The target is LRR receptor-like serine/threonine-protein kinase FEI 2.

Target sequence: MSSLFGNFQWPLLQCILLLCTLAKEIRTLSPDGQALVNFRTAILSSDGVIQQWRPEDPDPCGWKGVKCDPKSKRVISLSLPGHKLSGSISPDIGKLDQLQFLALHDNNFYGTIPSDIGNCTYLGSLFLQGNYLSGLIPSELGNISELENLDLSSNSLSGSIPPSLGKLNKLVLL

Starting nanobody sequence: DVQLQESGGGLVQAGGSLRLSCAASGSIDDFDLMGWWRQAPGKEREFVARIFNEGTTYLADSVKGRFTISIDSAENTLALQMNRLKPEDTAVYYCFAYGWGQYWGQGTQVTVSS

Predicted complex (target, then binder):
């Protein structure tokens, strides 16, 4: 090995190893970050708050409205109230499966509440009041056993409260 | 580890006022949500008021117009101003906060005598 790759070849190998370690440090955006990028693509206009989100960042933990667990770096809170966010709530919100707090109240969101939110089984608080959300309240909210605070008021939702919410013994409808 | 400590509870006559305070061990401005819940004897815990980091407030219908929730960033406290108190307001009042987790205070007793 050493006789075949003299001193000039060892610096090249060192550069390749350094580039590999740098590439690992400049890694692709985390799965939670990618889910938030997809969430942003469903938003057609805003006051500019989500323009601070840079997909080239390694994780979303410095993004406005985003909080991460300090150890796992997983997204645990998304809070963007009152930013004139107009568009739909992306189903990719359900990929944030460590999410504990979601506040999107007092915006201009329309469309349905995606059933994928039921994948956020650690969600304790969901605040969507003061939007233009329509359709049914998804029965999948009943999968969120930790849900304590739910406010869907001041929207255009239809139908009755799903029976599956009756299983949530911690829930307080606001 | 964040700790919440309520103060300002006590005995008051109907029609009177009390101001509850909740001190936080961490910066109060870092929470996404703070609020107050109460529990009367033999009843389930009841939402009273909440305030979001951006300043939006919400009060339960039973206390709207009588109670005010606020944050004092300089003193690092959450406050609940309770006016025109009724015997029905008698309960243990709990401070609640959400930031990097969900936190509860130990509660403070409010007793409204007729």
């Amino acid at each position: 090995m050493s006789s075949l790759f003299g001193n000039f070849q060892w610096p090249l190998l060192q550069c390749i190893l350094l580039l590999c370690t740098l590439a690992k440090e400049i890694r692709t955006l985390s799965p939670d970050g990618q889910a938030l990028v997809n969430f942003r693509t469903a938003i057609l206009s805003s006051d500019g708050v989500i323009q601070q989100w840079r997909p080239e960042d390694p994780d979303p933990c410095g993004w406005k409205g985003v909080k991460c667990d300090p150890k796992s770096k997983r997204v645990i809170s998304l809070s963007l109230p009152g930013h004139k966010l107009s568009g739909s709530i992306s189903p990719d919100i359900g990929k944030l499966d460590q999410l504990q707090f979601l506040a999107l109240h007092d915006n201009n969101f329309y469309g349905t509440i995606p059933s994928d939110i039921g994948n956020c089984t650690y969600l304790g608080s969901l605040f969507l009041q003061g939007n233009y959300l329509s359709g049914l309240i998804p029965s999948e909210l009943g999968n969120i056993s930790e849900l304590e605070n739910l406010d869907l008021s001041s929207n255009s939702l239809s139908g009755s409260i799903p029976p599956s919410l009756g299983k949530l013994n911690k829930l307080v409808l606001l | 580890d964040v700790q919440l400590q309520e103060s300002g509870g006590g005995l008051v006559q109907a029609g009177g006022s009390l101001r509850l305070s909740c001190a936080a061990s961490g910066s109060i401005d870092d929470f996404d949500l703070m609020g107050w819940w109460r529990q009367a004897p033999g009843k389930e815990r009841e939402f009273v008021a909440r305030i979001f980091n951006e300043g939006t407030t919400y009060l339960a219908d039973s206390v709207k117009g009588r109670f005010t929730i606020s944050i004092d960033s300089a003193e690092n406290t959450l406050a609940l101003q309770m006016n025109r108190l009724k015997p029905e307001d008698t309960a243990v009042y709990y401070c609640f906060a959400y930031g990097w987790g969900q936190y509860w205070g130990q509660g403070t007793q409010v007793t409204v005598s007729s």

All structures and binding outcomes here are computational predictions, and none has been measured.

The first design makes the swap Glu54Val in the nanobody's CDR2 (numbering runs sequentially along each chain), and it is predicted to bind much more weakly than the start. Glu54 rests against target Pro81, close to the like charge of target Asp106. Removing that repulsion might seem helpful, but with valine the nanobody cannot be placed reliably on the target, so there are no new contacts to explain the loss. The start remains the parent sequence.

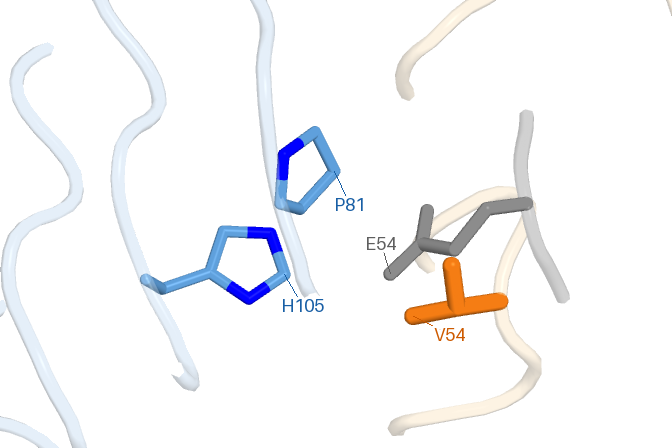
Glu54Val beside target Pro81 and His105, with the old side chain in gray, the new one in orange and target residues in blue. Each close-up shows one of several predicted models, with close polar atoms joined by dashes; the description keeps to bonds found in a majority of the models.

Pairing Phe31Ile in CDR1 with Tyr98Trp in CDR3 sends computed binding down. Position 31 only grazes target Lys67 with either side chain, and Trp98 lies against target Gln100 and Phe101 just as the tyrosine does. The nanobody's Trp100 picks up a contact with target Asp69. These contacts do not explain the decline or show which swap causes it, and the pair is set aside.

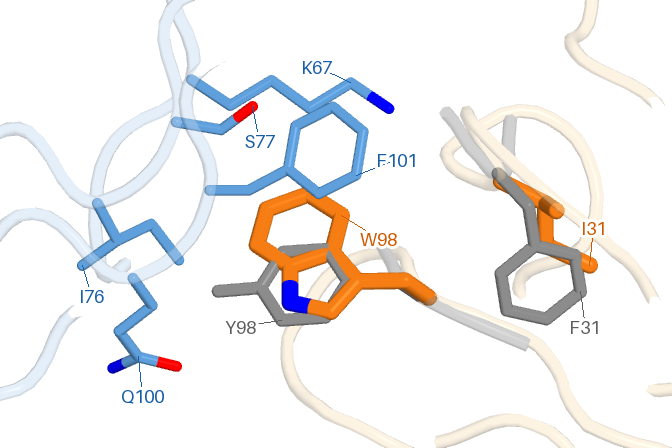
Phe31Ile and Tyr98Trp with target Lys67, Ile76, Ser77, Gln100 and Phe101.

With Trp100Val and Gln102Arg, both in CDR3, computed binding is essentially unchanged. Valine keeps the packing against target Lys67 and Ile76 but gives up tryptophan's hydrogen bond to the backbone of target Cys68. Arginine replaces glutamine's hydrogen bond to target Glu148 with salt bridges to Glu146 and Glu148. The nanobody's Tyr58 and Tyr98 also gain hydrogen bonds, to target Gln129 and Glu148 respectively. Gains and losses may be cancelling, and the parent sequence stays the same.

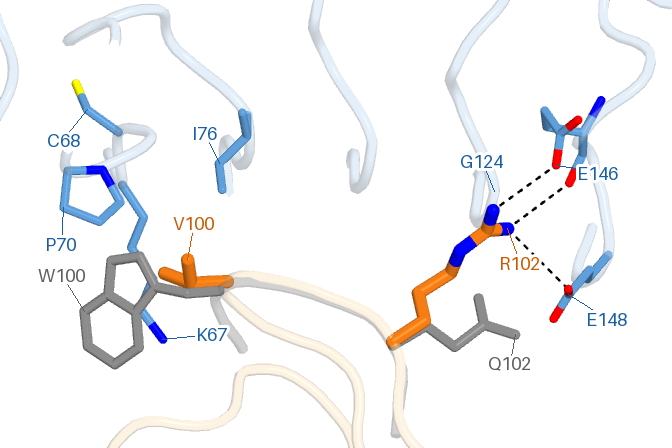
Trp100Val and Gln102Arg with target Lys67, Cys68, Ile76, Glu146 and Glu148.

Tyr98Trp on its own is predicted to bind more tightly. Tryptophan retains the contacts with target Gln100 and Phe101 and extends to Ser77, on one of the target's strands. Its larger ring system probably covers more of this surface. The result also points to Phe31Ile as the liability in the earlier pair. Trp98 enters the parent sequence.

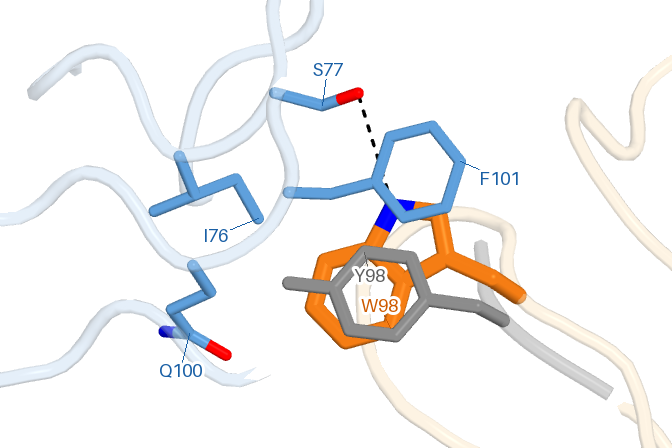
Tyr98Trp among target Ile76, Ser77, Gln100 and Phe101.

Adding Gln102Arg to this new parent raises computed binding. Here Gln102 hardly reaches target Glu148, whereas the longer, positively charged arginine lies against that loop residue and forms a salt bridge with it. The nanobody's Trp98 also gains packing against target Gly124 and Ser125, so the benefit may come from both the charge pairing and a better seated CDR3. Arg102 is carried forward.

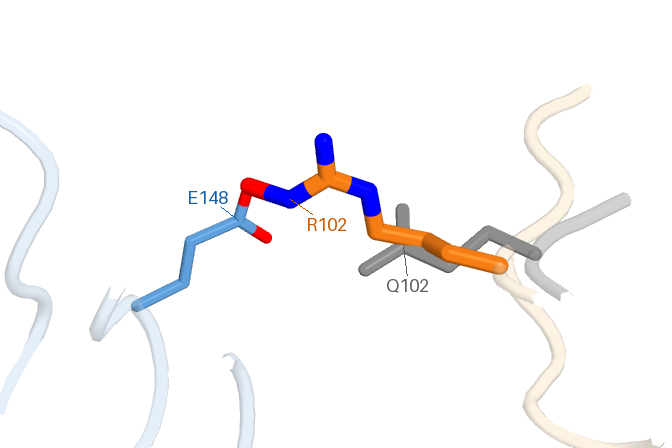
Gln102Arg next to target Glu148.

The swap Trp98Leu gives a design predicted to bind far more weakly. In the parent sequence, Trp98 spreads over target Gln100, Phe101, Gly124 and Ser125 and makes a hydrogen bond to Ser125. Leucine is smaller, and its side chain has neither a flat aromatic face nor a hydrogen-bond donor. That is a plausible cause, though the design yields no dependable model of the complex in which to check it. Trp98 stays.

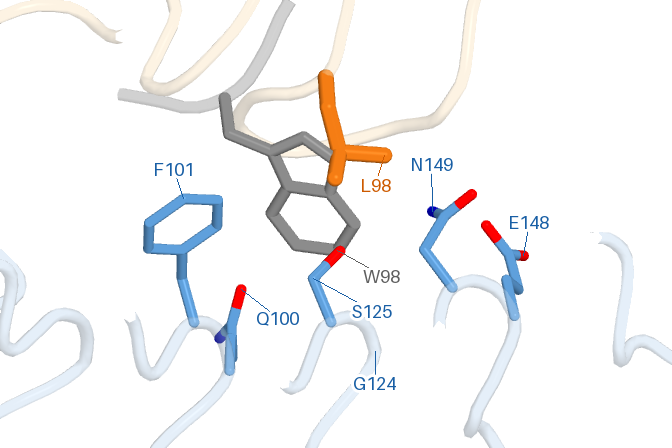
Trp98Leu with target Gln100, Phe101, Gly124, Ser125, Glu148 and Asn149.

When Gly99Met is introduced in CDR3, computed binding drops sharply. Glycine only brushes target Lys67 and Ser77, and methionine finds no lasting partner. Other contacts shift: the nanobody's Asp32 loses target Ser79, and its Glu54 loses a hydrogen bond to target His105 and is no longer near Asp106. Meanwhile its Phe52 meets target Phe101, and its Thr56 and Tyr58 meet target His105. A long side chain at 99 may disturb the way the loops sit, and the swap is not kept.

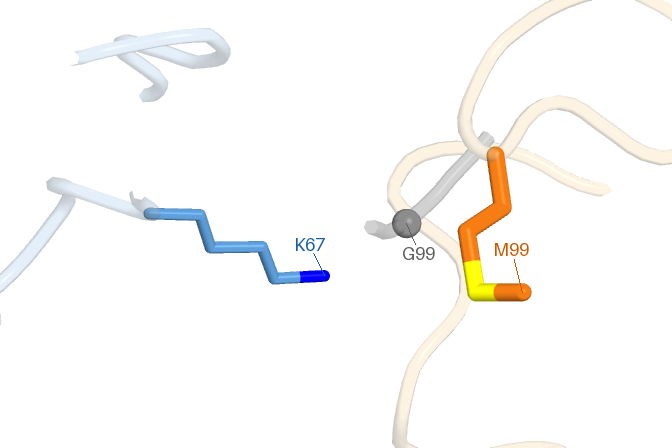
Gly99Met near target Lys67.

A design combining Tyr58Ser in CDR2 with Gly99Ala is predicted to bind more tightly. Tyr58 packs against target Gln129 and hydrogen-bonds to it, while serine makes no consistent contact. Ala99, like glycine, just skims target Lys67 and Ser77, and the nanobody's Asp32 loses its contact with target Ser79. The contacts therefore do not explain the gain. Alanine might stiffen CDR3 without methionine's bulk, but neither swap is tested alone, so neither can take the credit. Both join the parent sequence.

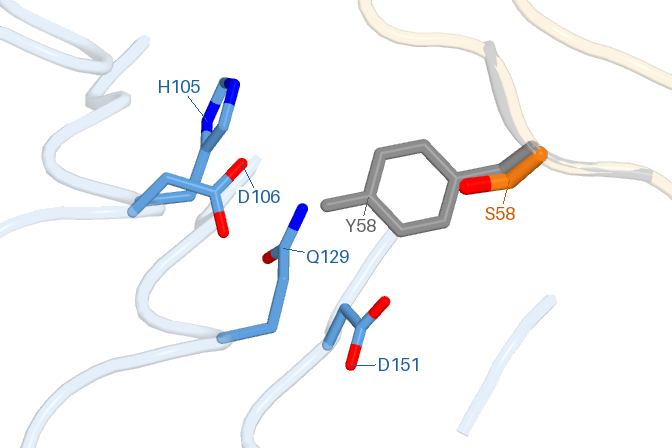
Tyr58Ser with target His105, Asp106, Gln129 and Asp151.

Making Phe31Met in CDR1 together with Arg50Ala in CDR2 lowers computed binding greatly. Methionine loses phenylalanine's light touch on target Lys67. Alanine gives up arginine's packing against target Phe127 and its salt bridge to target Asp151. Elsewhere, the nanobody's Arg45 leaves target Val172, and its Trp98 loses the contact with target Gly124 and the hydrogen bond to Ser125. It is tempting to blame the missing salt bridge, but this design cannot separate the two swaps. Neither is retained.

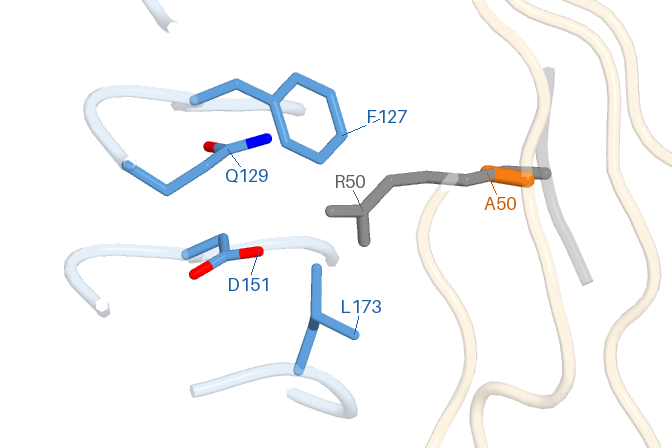
Arg50Ala with target Phe127, Gln129, Asp151 and Leu173.

With Trp100Arg, the nanobody is predicted to bind much more weakly. Tryptophan lies against target Lys67 and Ile76, and arginine keeps only Ile76. The nanobody's Phe52 gains target Phe101, but its Arg45 loses target Val172 and its Glu54 loses the hydrogen bond to target His105. A positive side chain is probably a poor neighbour for Lys67, whereas uncharged tryptophan and valine can both pack there. The parent sequence keeps Trp100.

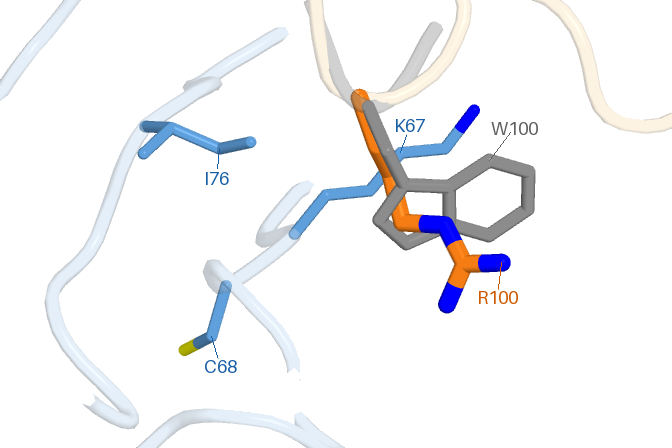
Trp100Arg beside target Lys67, Cys68 and Ile76.

Phe31Asp causes a steep fall in computed binding. Aspartate forms no salt bridge with target Lys67 and, like phenylalanine, makes only glancing contact with it. The nanobody's Trp98 trades target Gly124 for Ser77, its Arg45 loses target Val172, and its Glu54 no longer hydrogen-bonds to target His105. Every design that replaces Phe31 fares worse, which suggests that the ring supports the shape of CDR1, although the target contacts cannot establish this. Phe31 remains.

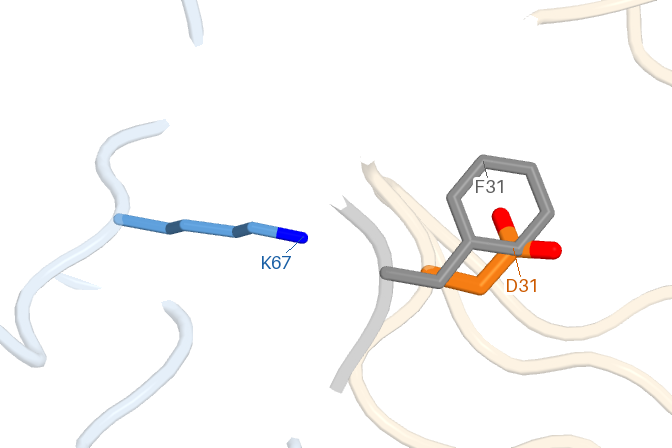
Phe31Asp near target Lys67.

The Trp98Phe design is predicted to bind far more weakly than the parent sequence. Phenylalanine still covers target Gln100 and Phe101, but the packing against target Gly124 and Ser125 disappears, along with the hydrogen bond to Ser125. The nanobody's Arg45 also loses target Val172. An aromatic ring alone seems insufficient: like tyrosine, phenylalanine lacks the breadth of tryptophan's fused rings, and it has no hydrogen-bond donor in its side chain. The swap is dropped.

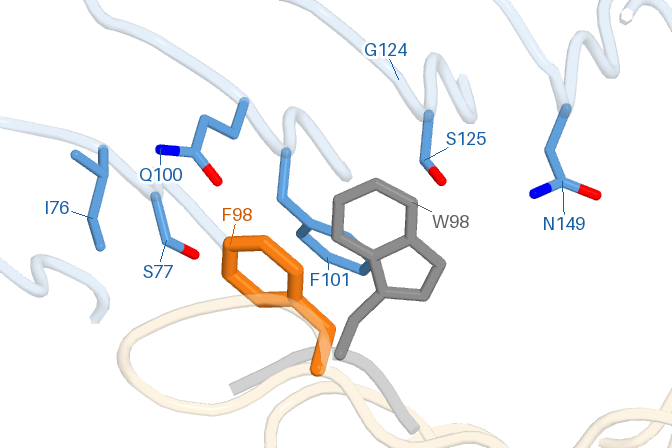
Trp98Phe among target Ser77, Gln100, Phe101, Gly124 and Ser125.

When Trp98Ala is combined with Arg102Glu, computed binding goes down by a wide margin. Alanine touches only target Phe101. Glu102 takes up contact with target Gly124 and a hydrogen bond to Ser125, but it puts a negative charge near target Glu148 where the parent has a salt bridge. The hydrogen bond from the nanobody's Glu54 to target His105 is lost too. Reduced packing and charge repulsion could both contribute, in unknown shares. The parent sequence is unchanged.

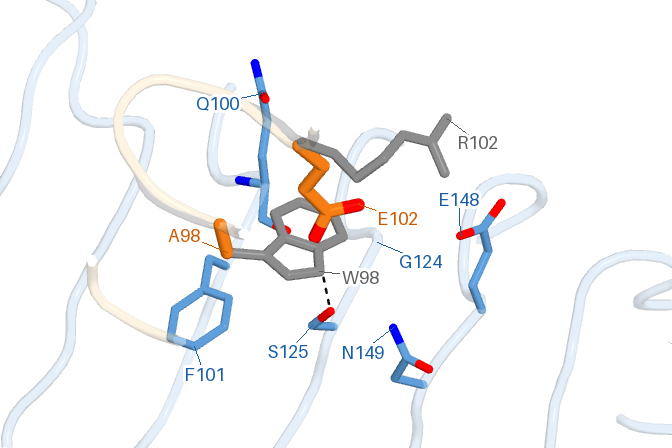
Trp98Ala and Arg102Glu with target Gln100, Phe101, Gly124, Ser125 and Glu148.

Arg50Asn leaves computed binding about level. Arginine's salt bridge to target Asp151 and its packing against Phe127 give way to faint contacts with target Phe127 and Leu174, and the nanobody's Arg45 loses target Val172. The salt bridge apparently adds little, perhaps because its attraction is offset by the cost of stripping water from the charges. This shifts suspicion toward Phe31Met in the earlier pair, although alanine at 50 need not behave like asparagine. With no gain, the parent sequence keeps Arg50.

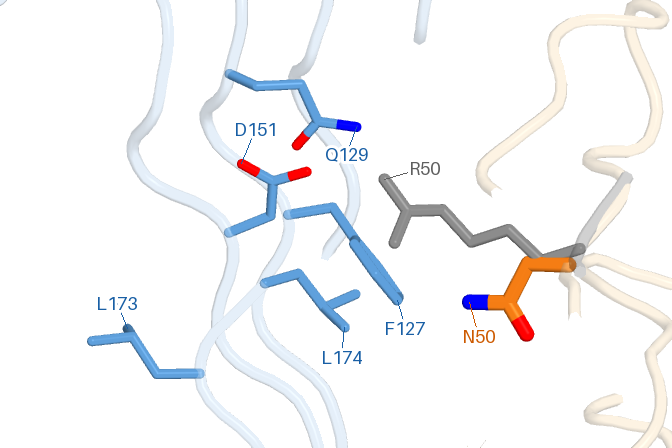
Arg50Asn with target Phe127, Gln129, Asp151, Leu173 and Leu174.

Leu33Val, in CDR1, is predicted to bind much more weakly. Leucine spans target Phe101 and Phe127, aromatic residues on the strands, while the shorter valine reaches only Phe101. The nanobody's Trp98 shifts toward target Ile76 and Ser77, losing Gly124 and the hydrogen bond to Ser125, and its Arg45 loses target Val172. Leucine's extra length probably fills this hydrophobic patch and helps position CDR3, so even a conservative swap can be costly. Leu33 is kept.

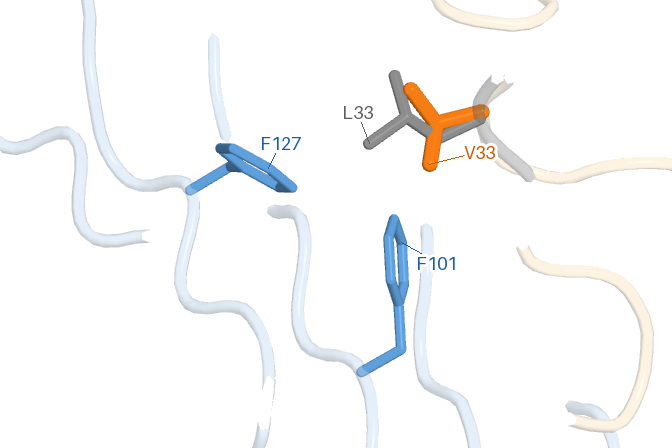
Leu33Val beside target Phe101 and Phe127.

The best design of the series carries Tyr58Ser, Tyr98Trp, Gly99Ala and Gln102Arg. It is predicted to bind far more tightly than the start, and its interface is modelled with confidence.

Final nanobody sequence: DVQLQESGGGLVQAGGSLRLSCAASGSIDDFDLMGWWRQAPGKEREFVARIFNEGTTSLADSVKGRFTISIDSAENTLALQMNRLKPEDTAVYYCFAWAWGRYWGQGTQVTVSS

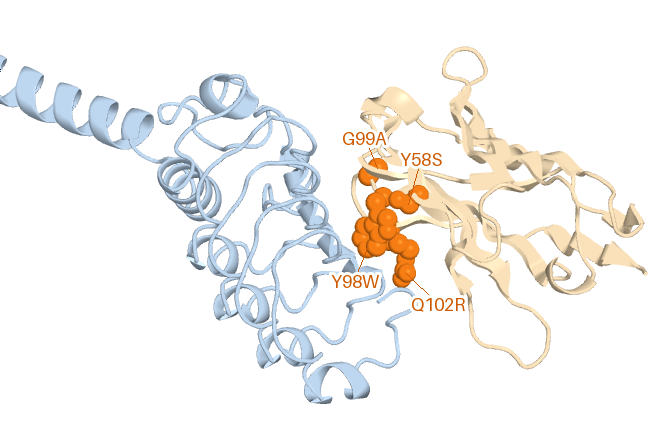
The whole final complex, with the target in pale blue, the nanobody in pale orange and the side chains that differ from the start as orange spheres.

Against this target, the predictions favor a binder that covers the hydrophobic patch at target Phe101 and Phe127 and complements the charges around it. On the nanobody, position 98 is best served by tryptophan, broad enough to reach from target Gln100 and Phe101 to Gly124 and Ser125. Position 33 calls for a hydrophobic side chain with leucine's reach, and position 102 for a long, positive one that pairs with target Glu148. Position 100 suits an uncharged, hydrophobic side chain against target Lys67 and Ile76. The nanobody's Asp32, paired with target Lys67, and its Phe52, against target His105 and Phe127, also line the modelled interface, though no swap tests them.

The predictions further favor keeping the nanobody's Phe31 despite its slight contact, and Glu54 over valine despite the neighbouring negative charge. Ser58 and Ala99 are supported only as a pair, while position 50 tolerates asparagine in place of arginine. The changes to avoid are smaller side chains at 33 or 98, a long one at 99, a positive charge at 100 and, probably, a negative charge at 102.